Mutational analysis of a nanobody designed against PatD

The target is the heterocyst frequency control protein PatD from Oscillatoriales, or possibly a single domain of it. The binding site comprises loop and helical segments in which acidic residues lie among hydrophobic side chains, with a lysine nearby.

Target sequence: MLPKEHNQRYQKFTQLLNQLQELMAQENLELEKISAMRKEIQQFFEIKIMSLDNLELDLSIVFQIKSYLTEIHKELRLLYVDLIFLQASRNPQTTQKRLATIKDRLKTLIGYCGNILSQTKLTQD

Starting nanobody (VHH) sequence: QLQLVESGGGLVQAGGSMRLSCAASRNIDDYRMGWHRQAPGKQRELVAKIYGGSPKYADSVKGRFTISRDNTKNTVYLQMNSLKVEDTAVYYCAAHFVGQFTLYWGQGTQVTVSS

Co-folded model of the target and the binder:
């Protein structure tokens, strides 16, 4: 089961990812809002997620949490690059391919966060 | 890689005291350090943790246990007073580097409290 602070921070992080996903679904992309949301997501992950105290985690879930966080960290680095290039894109075909990739990364990231948040059950002996 | 080595465990009578030590293979200033314990048939539980000068304790040991660190020796201590039979467990030193995901564990030291 996740400690209260861990649960709250992962919930907030998921909300930020959902908000970015909503921006990506718009017909007319709001590039300033997208850039601001990218920076907010990056800052929240680095300051609020990376600072969580993993000594508080149950041993039964520590390995799973570490595994998902490792994948989240990798996907986030790729997401940030894709979002930056999206803003510099001038070619409609390149823009559409990059947008599709970003949507897939967000779905993957939201899925990993959902898996972390589902770690509320303790193993019974 | 950070290596942790616990020492100081053994047999003690209820009401007695014992001090555990955890020696780290490198500087621990940026690590959250903690002690966990695992009693027979139980899950491993956090007993005490310290980061900087801020110790925190499980409710079951507050007022009886004190965690501390000696920066010059890269060592963390657990002073255990007023020991009870239910404190019998293997005690593990743990470390978590701020900004990383992995925990480091020692191999554990047995503490046995007899009535």
């Amino acid at each position: 089961m996740l400690p209260k602070e861990h649960n709250q921070r992962y919930q907030k992080f998921t909300q930020l990812l959902n908000q970015l996903q909503e921006l990506m679904a718009q017909e007319n992309l709001e590039l300033e809002k997208i850039s601001a949301m990218r920076k907010e997501i990056q800052q929240f992950f680095e300051i609020k997620i990376m600072s969580l105290d993993n000594l508080e985690l149950d041993l039964s879930i520590v390995f799973q949490i570490k595994s998902y966080l490792t994948e989240i960290h990798k996907e986030l680095r790729l997401l940030y690059v894709d979002l930056i290039f999206l803003q510099a894109s001038r070619n409609p075909q390149t823009t559409q391919k990059r947008l599709a990739t970003i949507k897939d990364r967000l779905k993957t990231l939201i899925g990993y966060c959902g898996n972390i948040l589902s770690q509320t059950k303790l193993t019974q002996d | 890689q950070l290596q942790l080595v616990e020492s100081g465990g053994g047999l003690v009578q209820a009401g007695g005291s014992m001090r555990l030590s955890c020696a780290a293979s490198r500087n621990i200033d940026d690590y959250r350090m903690g002690w966990h314990r695992q009693a027979p048939g139980k899950q491993r539980e956090l007993v005490a943790k310290i980061y900087g000068g801020s110790p925190k304790y499980a409710d079951s040991v507050k007022g009886r246990f004190t965690i501390s660190r000696d920066n010059t020796k890269n060592t963390v201590y657990l002073q255990m007073n007023s020991l009870k039979v239910e404190d019998t467990a293997v005690y593990y030193c743990a470390a978590h580097f701020v900004g990383q995901f992995t925990l480091y564990w020692g191999q554990g030291t047995q503490v046995t409290v007899s009535s």

The site runs roughly from target Met50 to Leu69 and meets all three CDRs and several framework residues. Numbering is sequential along each chain and follows no antibody scheme. All structures and binding effects here are computed, not measured. Each variant is built on and compared with the current lead, initially the starting design.

The variant combining Gly99Met and Leu103His in CDR3 scores far below the current lead. In the lead, Gly99 forms a backbone hydrogen bond with target Met50, and Leu103 rests against target Asn54, Leu55 and Val62. The variant has no reliable binding pose. Reduced backbone freedom or added polarity could be responsible, but the two cannot be separated.

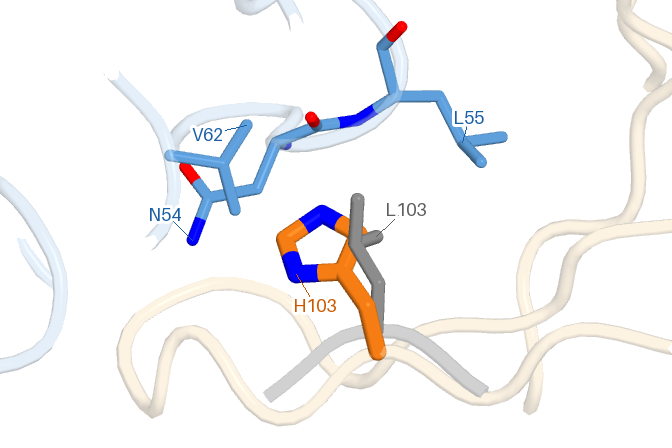
Leu103His overlaid on the lead's pose, with the old side chain gray, the new one orange and target Asn54, Leu55 and Val62 blue. Throughout, dashed lines are the polar contacts of just the one model drawn; the text counts only contacts that most of the models share.

Leu103Lys is predicted to be strongly deleterious. The model cannot place this variant with confidence, plausibly because a charged amine is costly to bury where leucine meets target Leu55 and Val62.

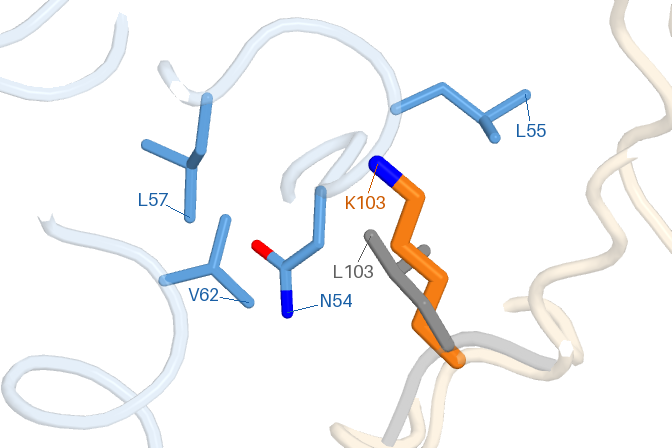
Leu103Lys overlaid on the lead's pose, with target Asn54, Leu55, Leu57 and Val62.

Arg32Asp, in CDR1, is predicted to impair binding severely. The arginine forms a salt bridge with target Asp53, donates hydrogen bonds to the backbone of Ser51 and Leu52, and lies against Asp53 and Leu55. No dependable pose emerges with aspartate, which lacks these donors and would be expected to repel Asp53.

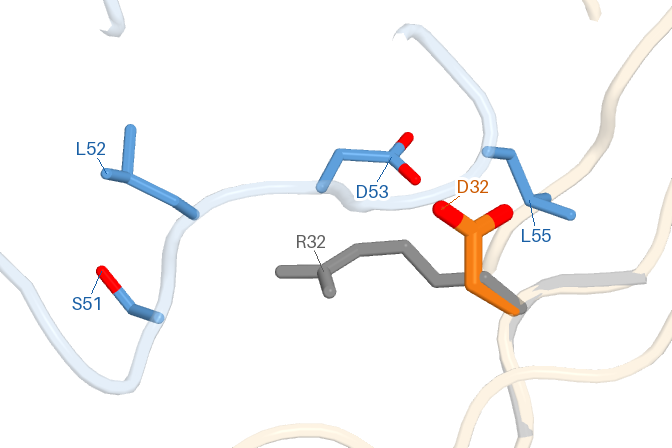
Arg32Asp overlaid on the lead's pose, with target Ser51, Leu52, Asp53 and Leu55.

For Arg32Trp, the predicted effect is negative. The binding geometry becomes uncertain. An indole might preserve some packing against target Leu55, but it offers neither the charge nor the multiple hydrogen bond donors of arginine.

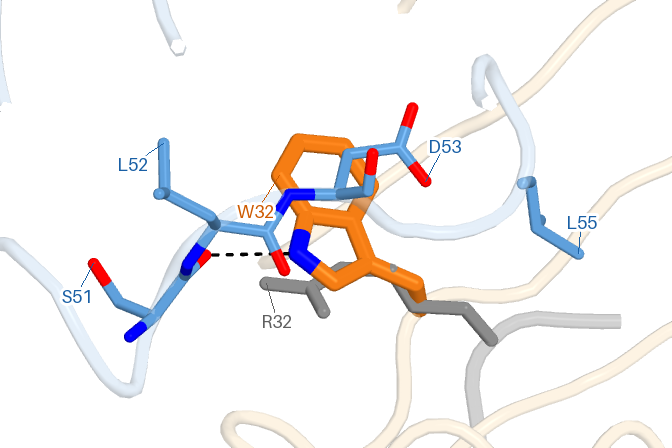
Arg32Trp beside target Ser51, Leu52, Asp53 and Leu55.

Arg32Gln with Gly34Phe, both in CDR1, scores far below the current lead. The complex is poorly defined. Glutamine can donate hydrogen bonds but cannot form the salt bridge with target Asp53, while phenylalanine may crowd target Leu55, which Gly34 only grazes. Either mutation could contribute.

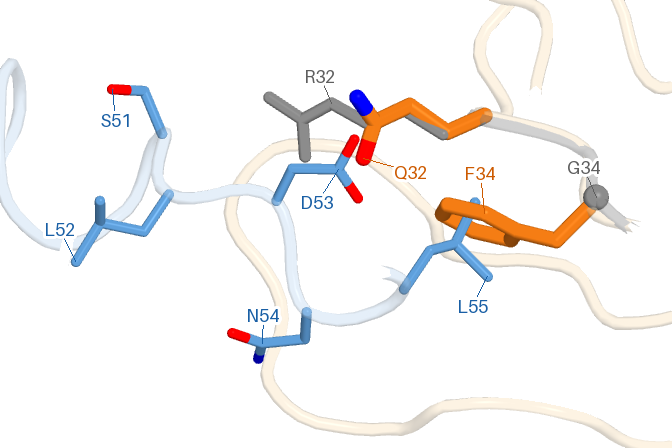
Arg32Gln and Gly34Phe overlaid on the lead's pose, with target Ser51 through Leu55.

Thr102Val, in CDR3, is predicted to be neutral. Threonine leans on target Lys66, whereas the similarly sized valine makes no persistent contact. The neighboring binder residue Phe101 trades target Met50 and Thr70 for packing against Asn54, Leu57 and Val62. The threonine contact thus appears dispensable or compensated, and the mutation is not retained.

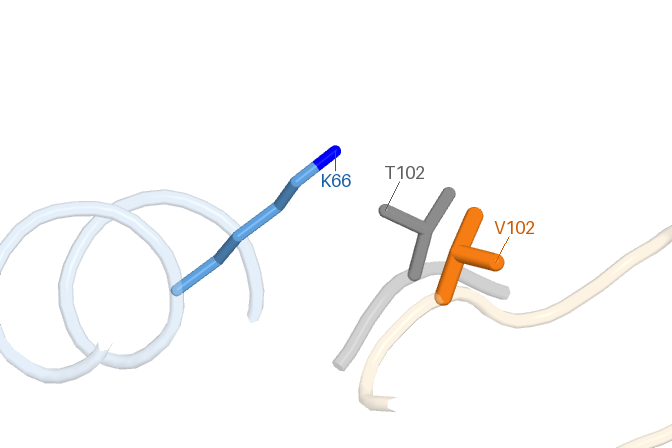
Thr102Val beside target Lys66.

Phe101Val, also in CDR3, scores about level with the current lead. Valine keeps the backbone hydrogen bond to target Asn54 and the contacts with Met50 and Leu69, and touches Lys66 instead of Thr70. A smaller hydrophobic side chain seems sufficient in this background, but the lead keeps phenylalanine.

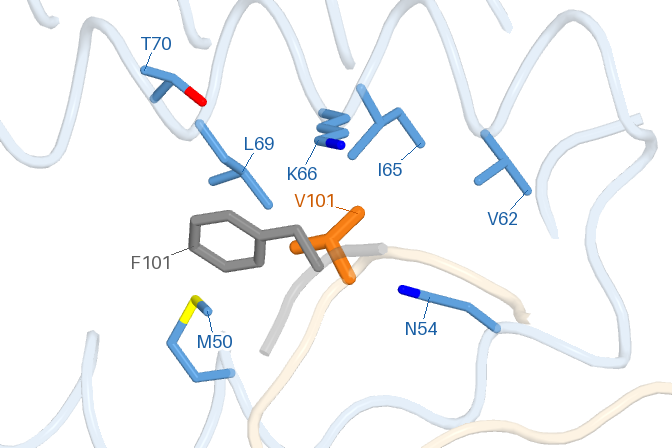
Phe101Val among target Met50, Asn54, Val62, Ile65, Lys66, Leu69 and Thr70.

Pairing Lys49Tyr in CDR2 with Gly99Ala in CDR3 is predicted to be strongly deleterious. Lys49 forms salt bridges with target Asp53 and Glu56, which neutral tyrosine cannot reproduce. Alanine may also strain the backbone where Gly99 bonds to target Met50. The variant has no trustworthy pose, and the share of each mutation is unknown.

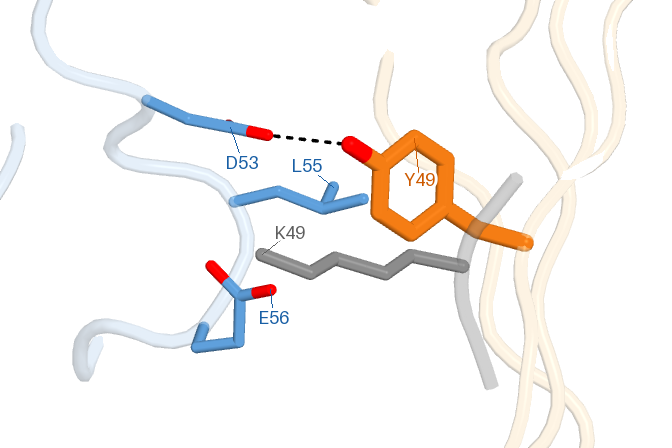
Lys49Tyr beside target Asp53, Leu55 and Glu56.

His96Ala, in CDR3, is predicted to impair binding. The histidine sits against target Asp53, Asn54 and Leu55 and hydrogen bonds to the Asn54 backbone. A methyl group cannot supply that bond and fills less space, which may explain why no clear pose is found.

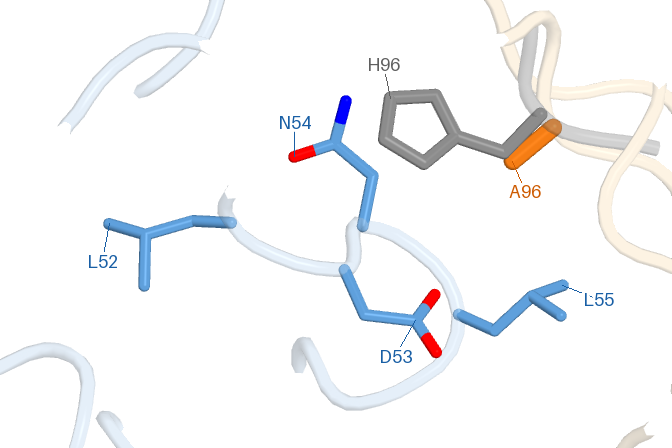
His96Ala beside target Leu52, Asp53, Asn54 and Leu55.

The double variant His96Asn and Phe101Met scores below the current lead. Its placement on the target is uncertain. Asparagine may miss the histidine's bond to target Asn54, and flexible methionine may fit less well than phenylalanine against Met50 and Leu69. The tolerance of valine at position 101 casts suspicion on position 96, without proving it responsible.

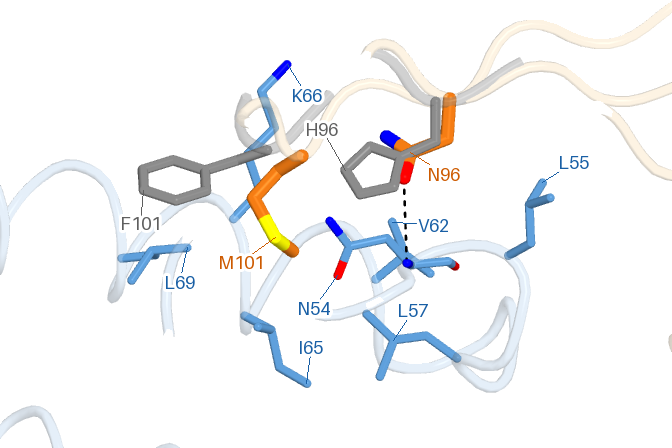
His96Asn and Phe101Met with target Asn54, Leu55, Leu57, Val62, Ile65, Lys66 and Leu69.

For Phe101Ser with Thr102Ile, the predicted effect is large and negative. No reliable complex is obtained. Serine would leave target Met50 and Leu69 without their hydrophobic partner, while isoleucine adds nonpolar bulk near Lys66. Since valine is tolerated at either position, the polar serine is the likelier cause, although it is not tested alone.

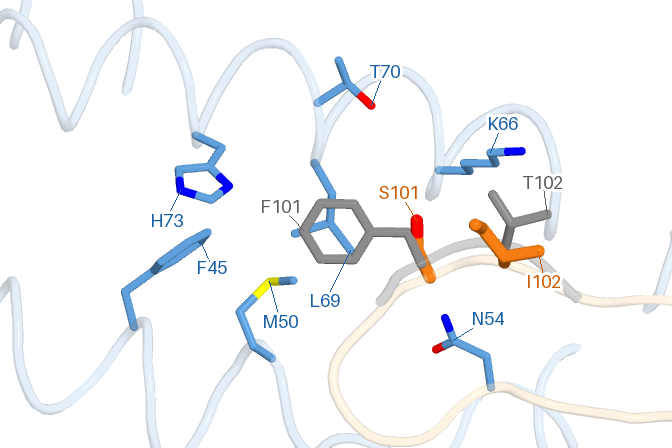
Phe101Ser and Thr102Ile with target Phe45, Met50, Asn54, Lys66, Leu69, Thr70 and His73.

His96Thr scores far below the current lead. The model does not settle on a pose. The short, branched threonine probably cannot reach the backbone of target Asn54 or reproduce the flat packing surface of the imidazole.

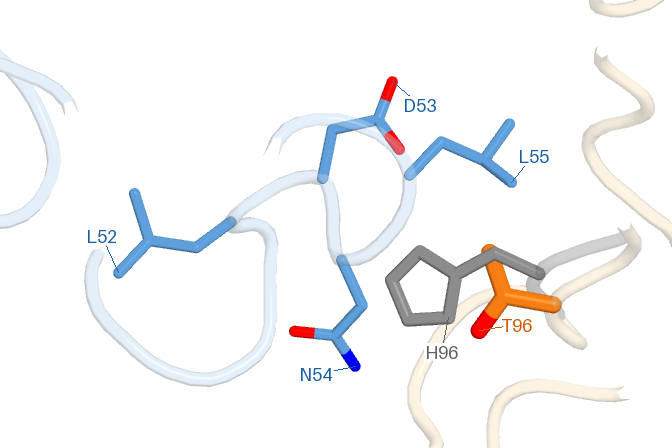
His96Thr beside target Leu52, Asp53, Asn54 and Leu55.

Together, Phe101Thr and Thr102Pro are predicted to impair binding severely. Threonine offers target Met50 and Leu69 less hydrophobic surface, and proline may distort CDR3 next to its backbone hydrogen bond with target Asn54. Without a credible pose, both explanations remain tentative.

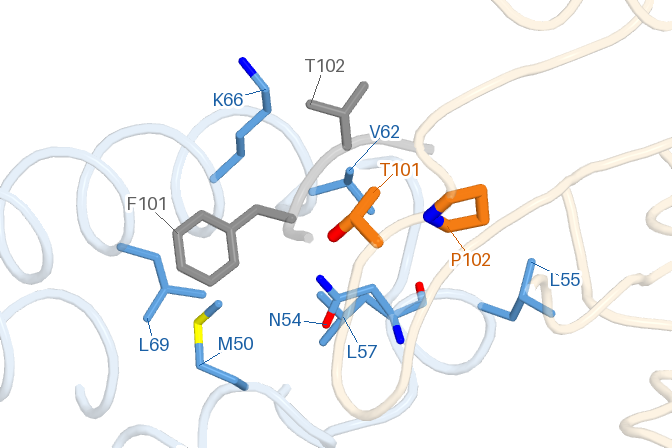
Phe101Thr and Thr102Pro overlaid on the lead's pose, with target residues including Met50, Asn54, Lys66 and Leu69.

Leu103Asp has a strongly negative predicted effect. As with lysine, no convincing binding mode remains. That both charges fare badly suggests that the surface formed by target Leu55 and Val62 needs a nonpolar partner.

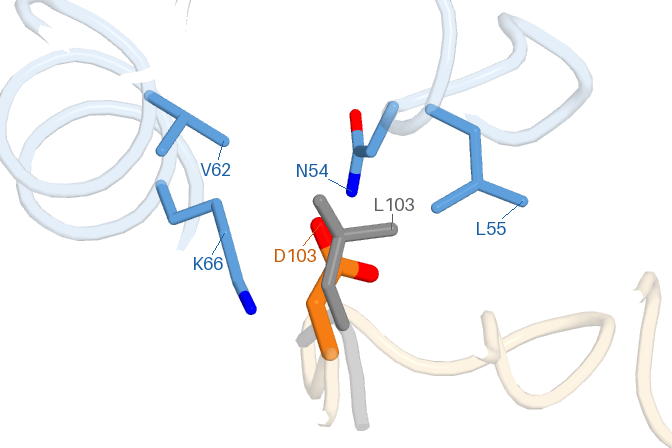
Leu103Asp beside target Asn54, Leu55, Val62 and Lys66.

Leu103Val is predicted to be beneficial, and this variant becomes the current lead. Valine retains contact with target Asn54 and Val62 but not Leu55, and binder Thr102 loses its packing against target Lys66. These contacts do not explain the gain, though a compact hydrophobic side chain may be easier to accommodate.

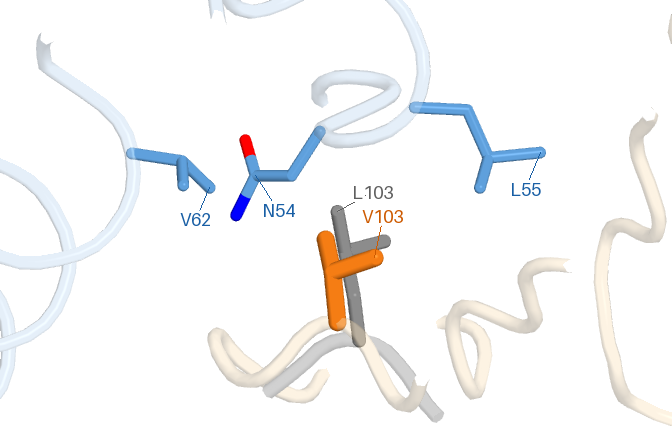
Leu103Val beside target Asn54, Leu55 and Val62.

Adding Asp29Ile in CDR1 and Thr102Asp in CDR3 gives a variant that scores far above the current lead and replaces it. Whereas Thr102 only brushes target Lys66, Asp102 forms a salt bridge with it. Binder Phe101 gains packing against target Asn54, Leu57 and Val62 and leaves Thr70 and His73, while binder Val103 loses target Val62. Position 29 makes no lasting target contact before or after. The salt bridge is the most plausible source of the gain, since a similar Phe101 shift accompanies the neutral Thr102Val, but neither mutation is tested alone.

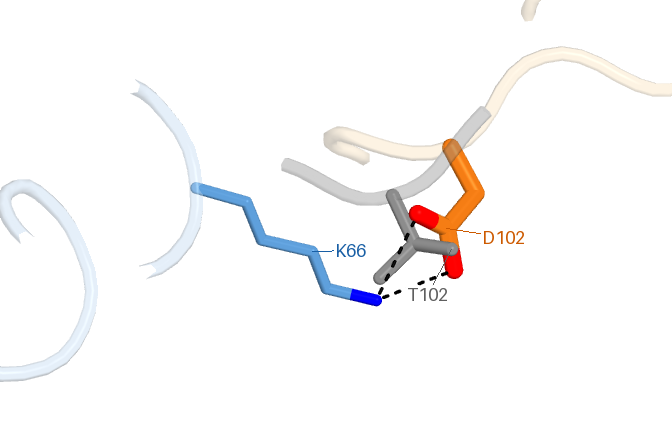
Thr102Asp beside target Lys66.

On this background, Phe101Tyr is predicted to be strongly deleterious. Tyrosine keeps the backbone hydrogen bond to target Asn54 and the contacts with Lys66 and Leu69. However, it gives up Leu57, Val62 and Ile65 for Met50, Thr70 and His73, and hydrogen bonds to His73. Nearby, binder Asp102 adds packing against target Lys66, and binder Val103 exchanges target Leu55 for Val62. The hydroxyl probably displaces the ring from a hydrophobic patch, at a cost the new hydrogen bond does not repay.

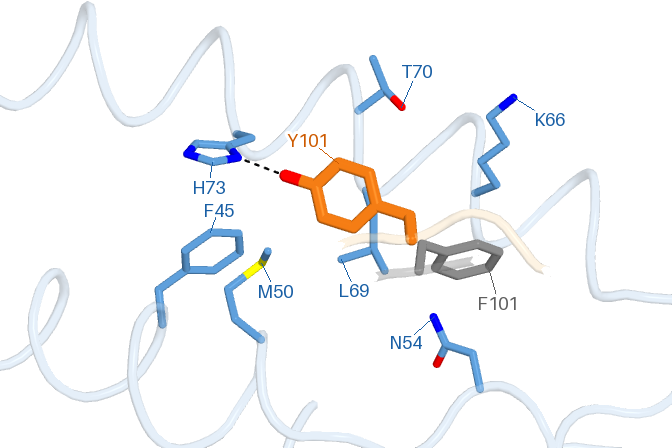
Phe101Tyr among target Phe45, Met50, Asn54, Lys66, Leu69, Thr70 and His73.

The best design overall carries Asp29Ile, Thr102Asp and Leu103Val. It scores far above the starting design, and its interface is predicted with moderate confidence.

Final nanobody sequence: QLQLVESGGGLVQAGGSMRLSCAASRNIIDYRMGWHRQAPGKQRELVAKIYGGSPKYADSVKGRFTISRDNTKNTVYLQMNSLKVEDTAVYYCAAHFVGQFDVYWGQGTQVTVSS

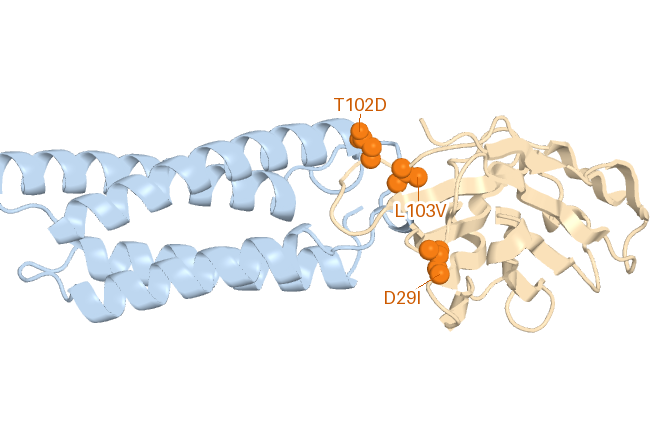
The final complex, with the target pale blue, the binder pale orange and side chains that differ from the start as orange spheres.

The predictions favor a binder that matches the charges of this site and covers its hydrophobic surface. Binder Arg32 and Lys49 supply positive charge to the acidic patch of target Asp53 and Glu56. Binder Asp102, introduced together with Ile29, pairs with target Lys66. Arg32 and His96 also hydrogen bond to the target backbone, and every variant replacing either scores lower. In the framework, His36 contacts target Leu55, Leu46 meets target Glu56, and Arg44 and Trp105 cover target Leu59, although none of these positions is varied.

Binder positions 101 and 103 are best kept nonpolar, with phenylalanine at 101 against target Leu57, Val62, Ile65 and Leu69, and valine preferred to leucine at 103. The predictions argue against losing the arginine at 32, shortening His96, placing either charge at 103 or adding a hydroxyl to the ring at 101. Small polar residues at 101, proline or isoleucine at 102, and replacements of Gly34, Lys49 or Gly99 are also disfavored, but only on the evidence of double variants.